Designing a minibinder against a bacterial YdhG-like domain

The site on this bacterial YdhG-like domain-containing protein is a mostly helical surface where nonpolar side chains lie among charged ones, chiefly acids. Covering nonpolar surface is generally favorable, but taking water away from a charge is costly unless it finds a partner. An 88-residue minibinder has to balance the two. All structures and binding effects here are computational predictions, with no experimental measurements behind them.

Target sequence: MNPAEAYILKQPEPYKSILLQLQAIVEAVAPDSELLYKWRIPFYYCNGIPLCFLNQSKDYVDLAFWHFDKMDQFTEHFTDAKRKSIRSLRYKSVEDIKDEVVVYVLEKQLEINTNPFKLILKPKKPRT

Starting binder: MSEILKKVYKLLGKKLSELSREERLLVRAVYRAGYELGRENKAKGKEVSLKEVLKKAVEILKKEHKKSDSKELKKALAIARRILRKAQ

Structure prediction before any mutation:
Amino acid sequence: MNPAEAYILKQPEPYKSILLQLQAIVEAVAPDSELLYKWRIPFYYCNGIPLCFLNQSKDYVDLAFWHFDKMDQFTEHFTDAKRKSIRSLRYKSVEDIKDEVVVYVLEKQLEINTNPFKLILKPKKPRT
Amino acid sequence: MSEILKKVYKLLGKKLSELSREERLLVRAVYRAGYELGRENKAKGKEVSLKEVLKKAVEILKKEHKKSDSKELKKALAIARRILRKAQ
């Protein structure tokens, strides 16, 4: 059994169900992603580039992402800015999960990964 | 997809945490089907139905079963066909 899957299945409810639903969404959006167990938590990698990670804490589950400064929708759903580049979608129950928000964030992360430097959707800001 | 998944769990008679490995494979195929159809239908302005999602999930499981002679995939496919009939 994959250690990351074992981690997910060991969690008590409601966190097990939260993790299972988040896993299903990530794998639907990124079917070629690889699930790894690093630093005692599950990480998803796509073509060797980290996509997101899952962390069960005392009374919540985080789905964490990099590149928060590049998000332009649903920013109110992220946890506060304790780090500049890493933020989480934080859930205490399965009902709190907004599938469209998770999908949007994952698609943005994949867009960055597949075209990070040639992502010409936004012009460079002028130097001041 | 939240409403479609609720109907799938009702057809299975189980919560997500209670699912077997085969049933989890089915649910993953349902999520993938819903995602793919949602993208296709968004371009056309159409909603995604339970029946369409289940038909697509069956197709996904069939392709994966052809690639792998997995007992879990064979069972997942059988379950998917059963709940598709119930969804008629």

Each design is made from the incumbent, meaning the best binder so far. Substitutions always refer to the binder.

1. M1E, L16Y and R21K come first. M1 grazes target D99, loop residue L16 rests on target S17, L20 and Q21, and R21 in helix 2 has no lasting contact. When these substitutions are introduced, predicted binding declines sharply, and the start remains the incumbent. No reliable pose emerges. Tyrosine may be too bulky for the loop's site, but this design cannot separate the causes.

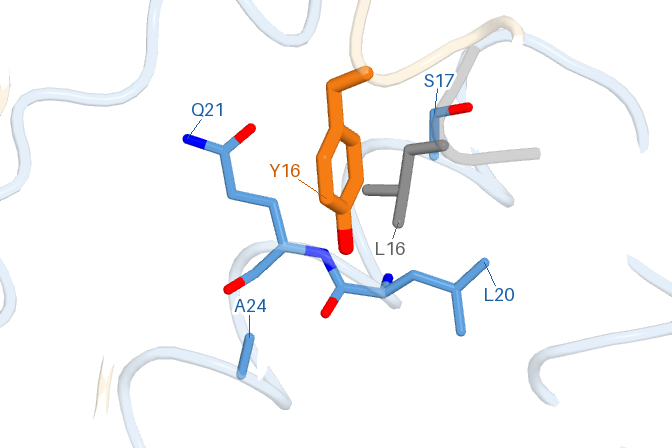
L16Y beside target S17, L20, Q21 and A24, with the old side chain gray, the new one orange and target residues blue. Throughout, dashed lines are the polar contacts of just the one model drawn; the text counts only contacts that most of the models share.

2. R21K, R28F and Y31R all lie in helix 2. R21 has no steady partner, R28 forms salt bridges with target E5 and E27 and a hydrogen bond to Q23, and Y31 covers target A24 and I25. Once they are in the sequence, predicted affinity is far lower, and the binder's placement is uncertain. Removing a charge near acids and adding one over nonpolar surface could both hurt.

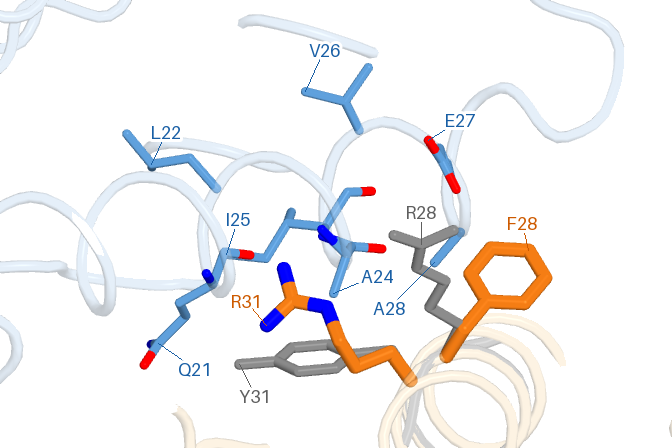
Y31R and R28F, laid onto the earlier pose, near target A24, I25, E27 and A28.

3. R28Q, Y31F and R32V alter the same salt bridges and nonpolar contact, plus R32's packing against target A28 and P31. Honestly, the modelled mutant looks like a large step backward. It finds no convincing pose, perhaps because two arginines are removed opposite an acidic surface.

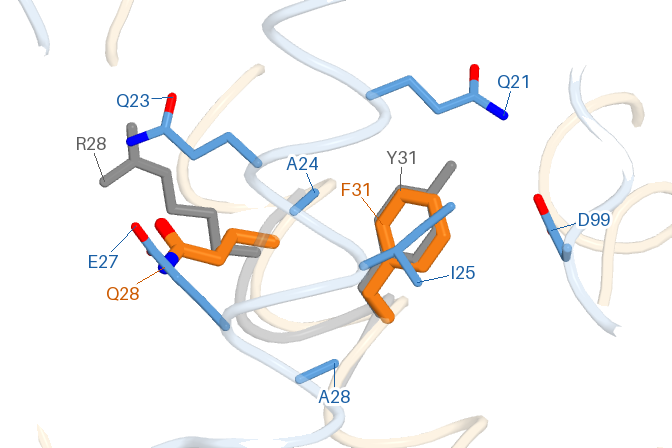
Y31F and R28Q near target Q23, A24, I25 and E27.

4. R28Y alone replaces the partner of target E5, Q23 and E27. It is expected to lower affinity greatly, and leaves no dependable pose. Tyrosine can hydrogen-bond but cannot supply a positive charge, which suggests that charge pairing matters here.

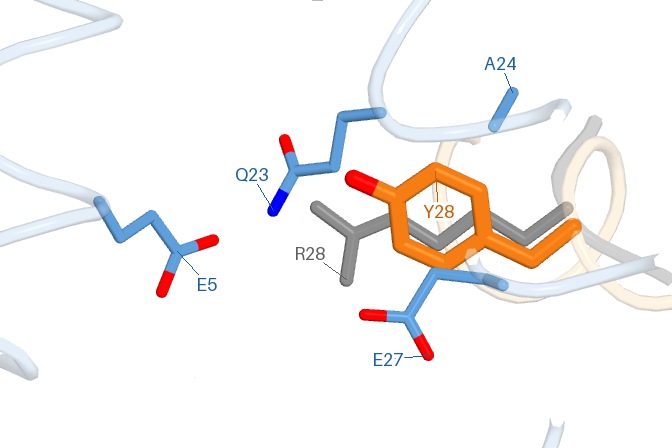
R28Y with target E5, Q23, A24 and E27.

5. M1E changes only the binder's first residue, which brushes target D99. When it is introduced, predicted binding holds about steady, and the incumbent stays. Glutamate brushes D99 too, while binder S17 stops packing against target K16. Such a marginal terminal contact probably contributes little.

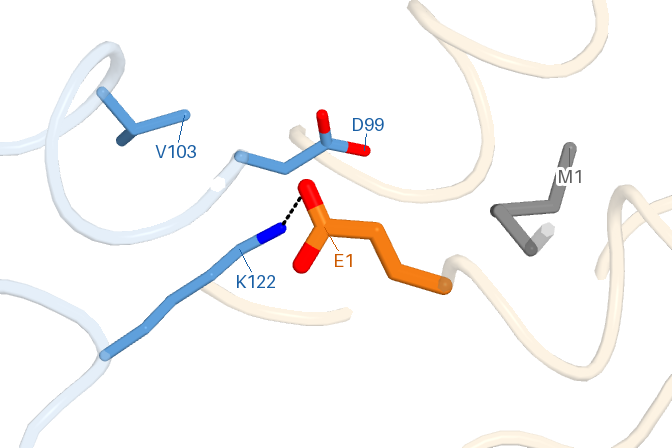
M1E with target D99, V103 and K122.

6. R21M, R24E and R28Y replace three helix 2 arginines: the unengaged R21, R24 against target L9, and R28 against target E5, Q23 and E27. Once they are in, computed affinity is far lower, with no trustworthy pose. R28Y was enough to do this alone, so we learn little about its companions.

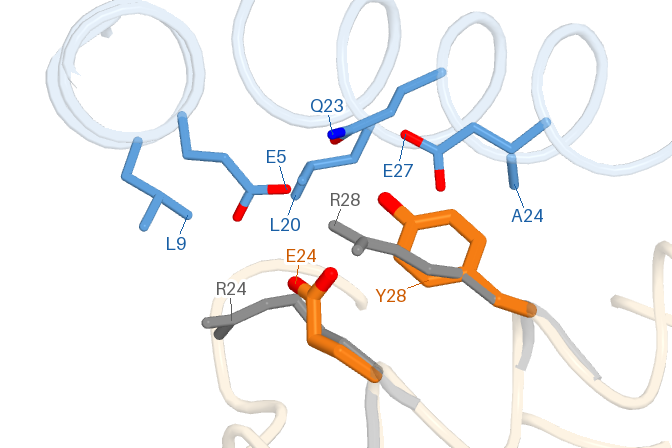
R28Y and R24E, laid onto the earlier pose, near target E5, L9, L20 and E27.

7. R21K keeps the charge at a position without a steady target contact. Honestly, the prediction looks like a wash, and the substitution is not kept. Lysine finds no partner either. With M1E and R21K each about neutral, L16Y becomes the likely cause of design 1's decline.

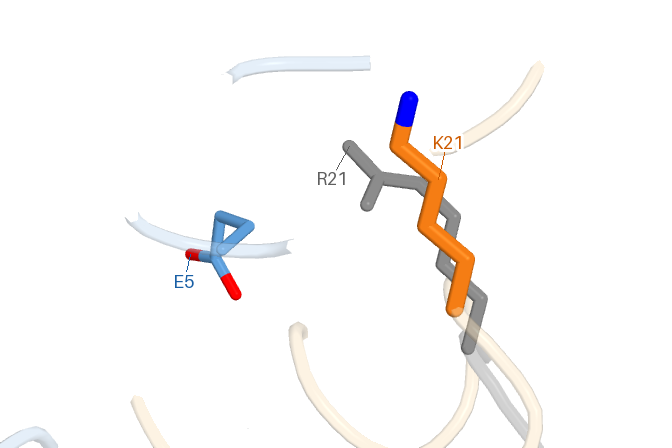
R21K with target E5.

8. M1L and R21H change peripheral positions, while Y35H replaces a helix 2 tyrosine that covers target A28, V29, V103 and E107 and hydrogen-bonds to E107. Together they are expected to lower affinity greatly. H35 keeps that bond but packs only against target V29, binder L1 and H21 have no steady partners, and binder S17 loses its backbone hydrogen bond to target K16. Reduced nonpolar coverage is one plausible cause.

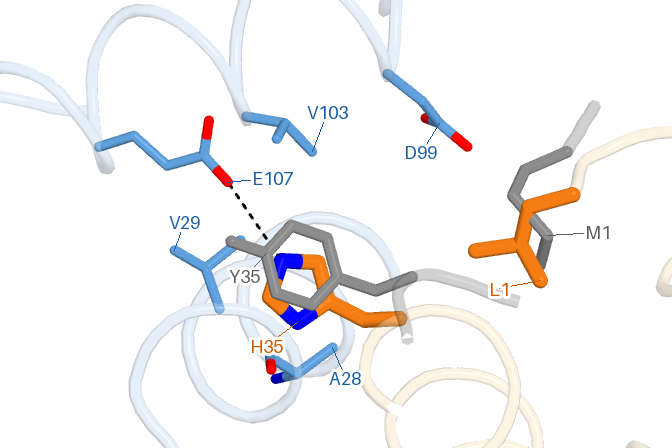
Y35H and M1L with target A28, V29, D99, V103 and E107.

9. Y31L replaces the helix 2 ring lying over target A24 and I25. When it is introduced, predicted binding improves greatly, and this becomes the incumbent. Leucine covers the same residues, while its neighbors adjust. Binder R28 gains packing on target A28 but loses the E5 salt bridge, and binder R24 leaves target L9. Binder Y35 reaches target I25 and moves its hydrogen bond from E107 to D99. The smaller nonpolar side chain may let the helix seat more snugly.

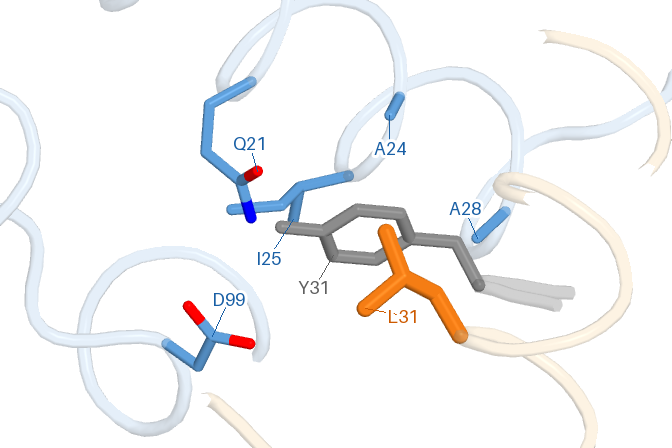
Y31L with target Q21, A24, I25, A28 and D99.

10. S2T and L5R in helix 1 accompany Y35I. S2 has no steady contact, L5 grazes target Q21, and Y35 covers target I25, A28, V29 and V103 while bonding to D99. Once all three are in, predicted affinity is lower. T2 hydrogen-bonds to target D99, and R5 engages both D99 and Q21, but I35 gives up target I25 and D99. The loss of tyrosine may outweigh the new polar contacts.

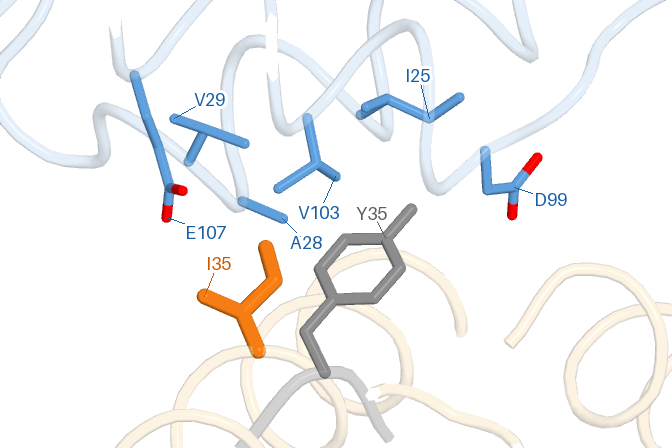
Y35I with target I25, A28, V29, D99 and V103.

11. L16I and S17G change the loop, and K63E changes helix 3. L16 touches target L20 and Q21, binder S17 hydrogen-bonds to target E13 and K16, and K63 has no steady contact. Honestly, the modelled mutant looks like an improvement, and all three are carried forward. I16 covers target S17, L20 and Q21. G17 loses the E13 bond but makes backbone hydrogen bonds to target K16 and S17, while E63 stays unengaged. Binder Y9 now bonds to target Q21, and binder R24 meets target L20. Glycine may let the loop fit closer, though no substitution can be credited alone.

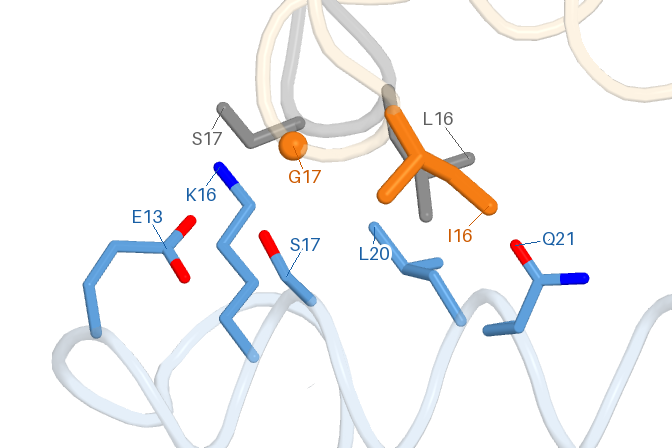
S17G and L16I with target E13, K16, S17, L20 and Q21.

12. R28Y now replaces an arginine that lies against target E27 and A28 and forms a salt bridge with E27. It is expected to lower affinity greatly, and again no pose is credible. Even without the bridge to target E5, this arginine seems important.

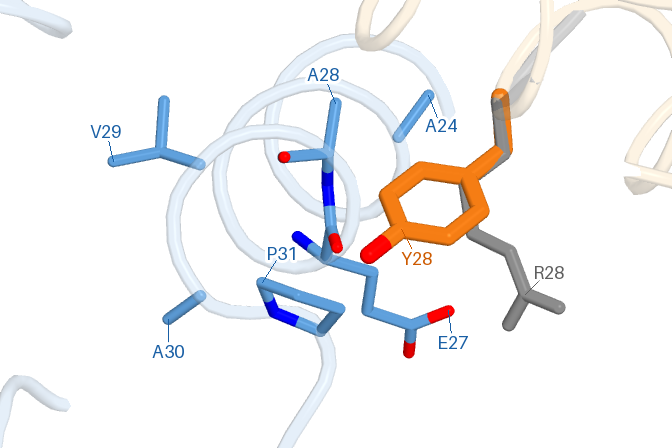
R28Y, laid onto the earlier pose, near target A24, E27, A28 and P31.

13. I16F, R24K and R32K alter the loop contact with target S17, L20 and Q21, R24's contact with target L20, and R32's with target A28 and P31. When they are introduced, predicted binding declines sharply, and the binder cannot be placed reliably. A ring at position 16 may fit poorly, as suspected for L16Y, but the lysines could also contribute.

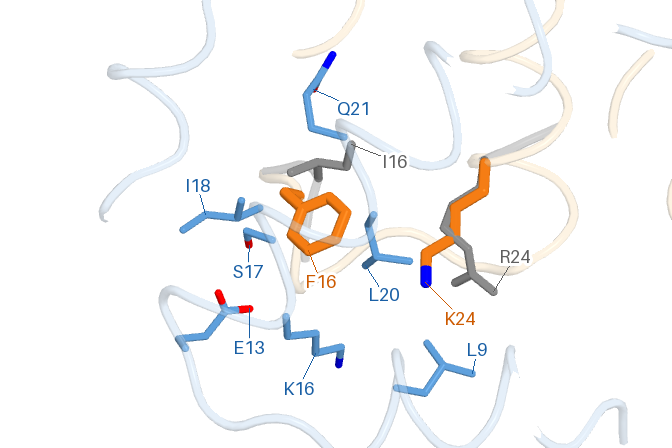
I16F and R24K, laid onto the earlier pose, near target L9, S17, L20 and Q21.

14. L5R, R24K and Y35R replace residues that respectively graze target Q21, touch L20, and cover A28, V29 and V103 while bonding to D99. Once they are in, computed affinity is far lower. The pose changes, with binder R5, K24 and R35 forming salt bridges to target D99, E27 and E107, respectively. R35 lies on target E100 and Y104, suggesting that new charge pairs do not repay leaving the nonpolar patch.

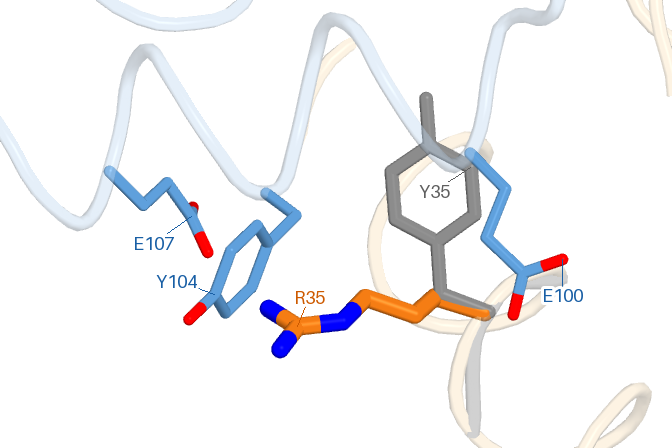
Y35R near target E100, Y104 and E107, with the old binder laid onto the new pose.

15. R21H replaces a helix 2 arginine that now just reaches target E5. Honestly, the mutant looks like a large step backward in the prediction. Histidine has no steady partner. Binder Y9 loses its bond to target Q21 and binder R28 its packing on target E27 and A28, although the binder's N-terminus gains contacts with target I25 and D99. The faint contact at position 21 does not explain so large an effect.

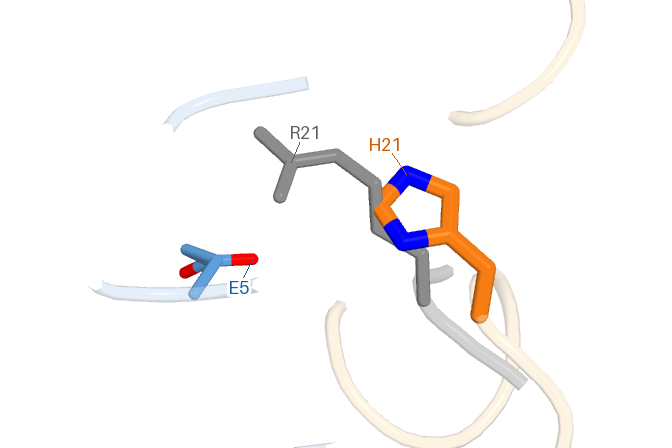
R21H with target E5.

16. M1H changes the terminal residue that skims target D99. It is expected to lower affinity. Histidine packs against D99, and binder Y35 loses its hydrogen bond there, so the two may compete for that acid.

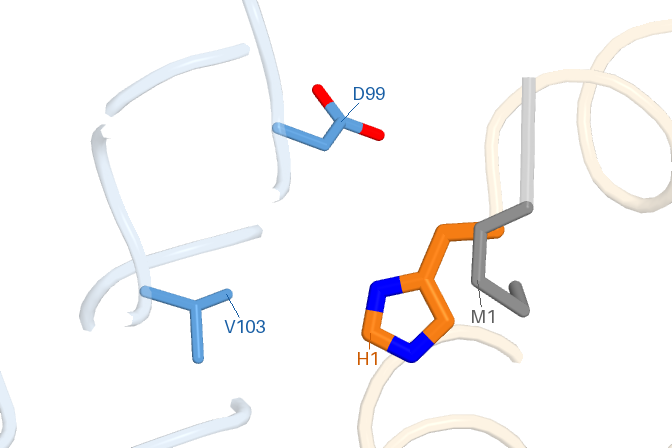
M1H with target D99 and V103.

17. I16H replaces the loop isoleucine resting on target S17, L20 and Q21. When it is introduced, predicted binding declines sharply. Histidine still touches target S17 and Q21, adding a hydrogen bond to the latter, but leaves L20. Binder R28 also loses target A28. A polar bond seems a poor trade for nonpolar packing here.

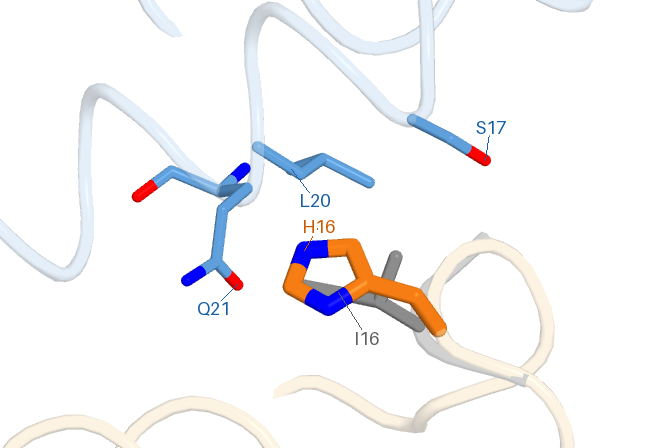
I16H with target S17, L20 and Q21.

The best overall is design 11, which carries L16I, S17G, Y31L and K63E. It has a confidently modelled interface and is predicted to bind far better than the start.

Final binder: MSEILKKVYKLLGKKIGELSREERLLVRAVLRAGYELGRENKAKGKEVSLKEVLKKAVEILKEEHKKSDSKELKKALAIARRILRKAQ

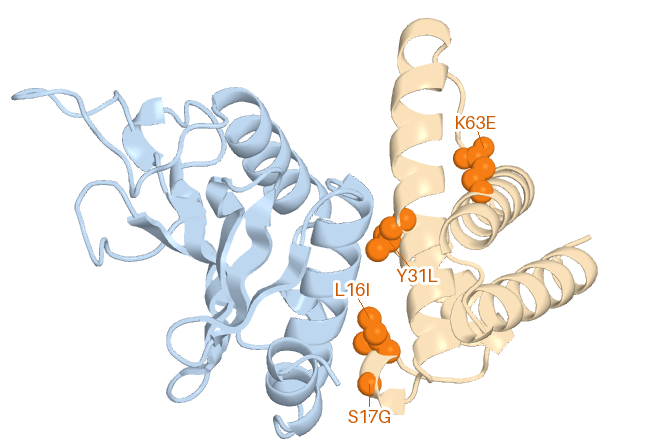
The final complex, with the target pale blue, the binder pale orange and side chains that differ from the start as orange spheres.

The predictions favor an interface carried by binder helix 2 and the preceding loop. On the helix, they favor leucine at 31 over target A24 and I25, and arginine at 28 paired with target E27. Tyrosine at 35 covers target A28, V29 and V103 while bonding to D99, though its replacements were tested only alongside other substitutions. In the loop, they favor a branched aliphatic residue at 16 against target L20, with glycine at 17 making backbone hydrogen bonds. Binder Y9, R24, R32 and R39 add contacts with target Q21, L20, P31 and E107, respectively.

The predictions argue against rings at 16 and 28, against histidine at 1 and 21, and against giving up nonpolar coverage for extra polar contacts.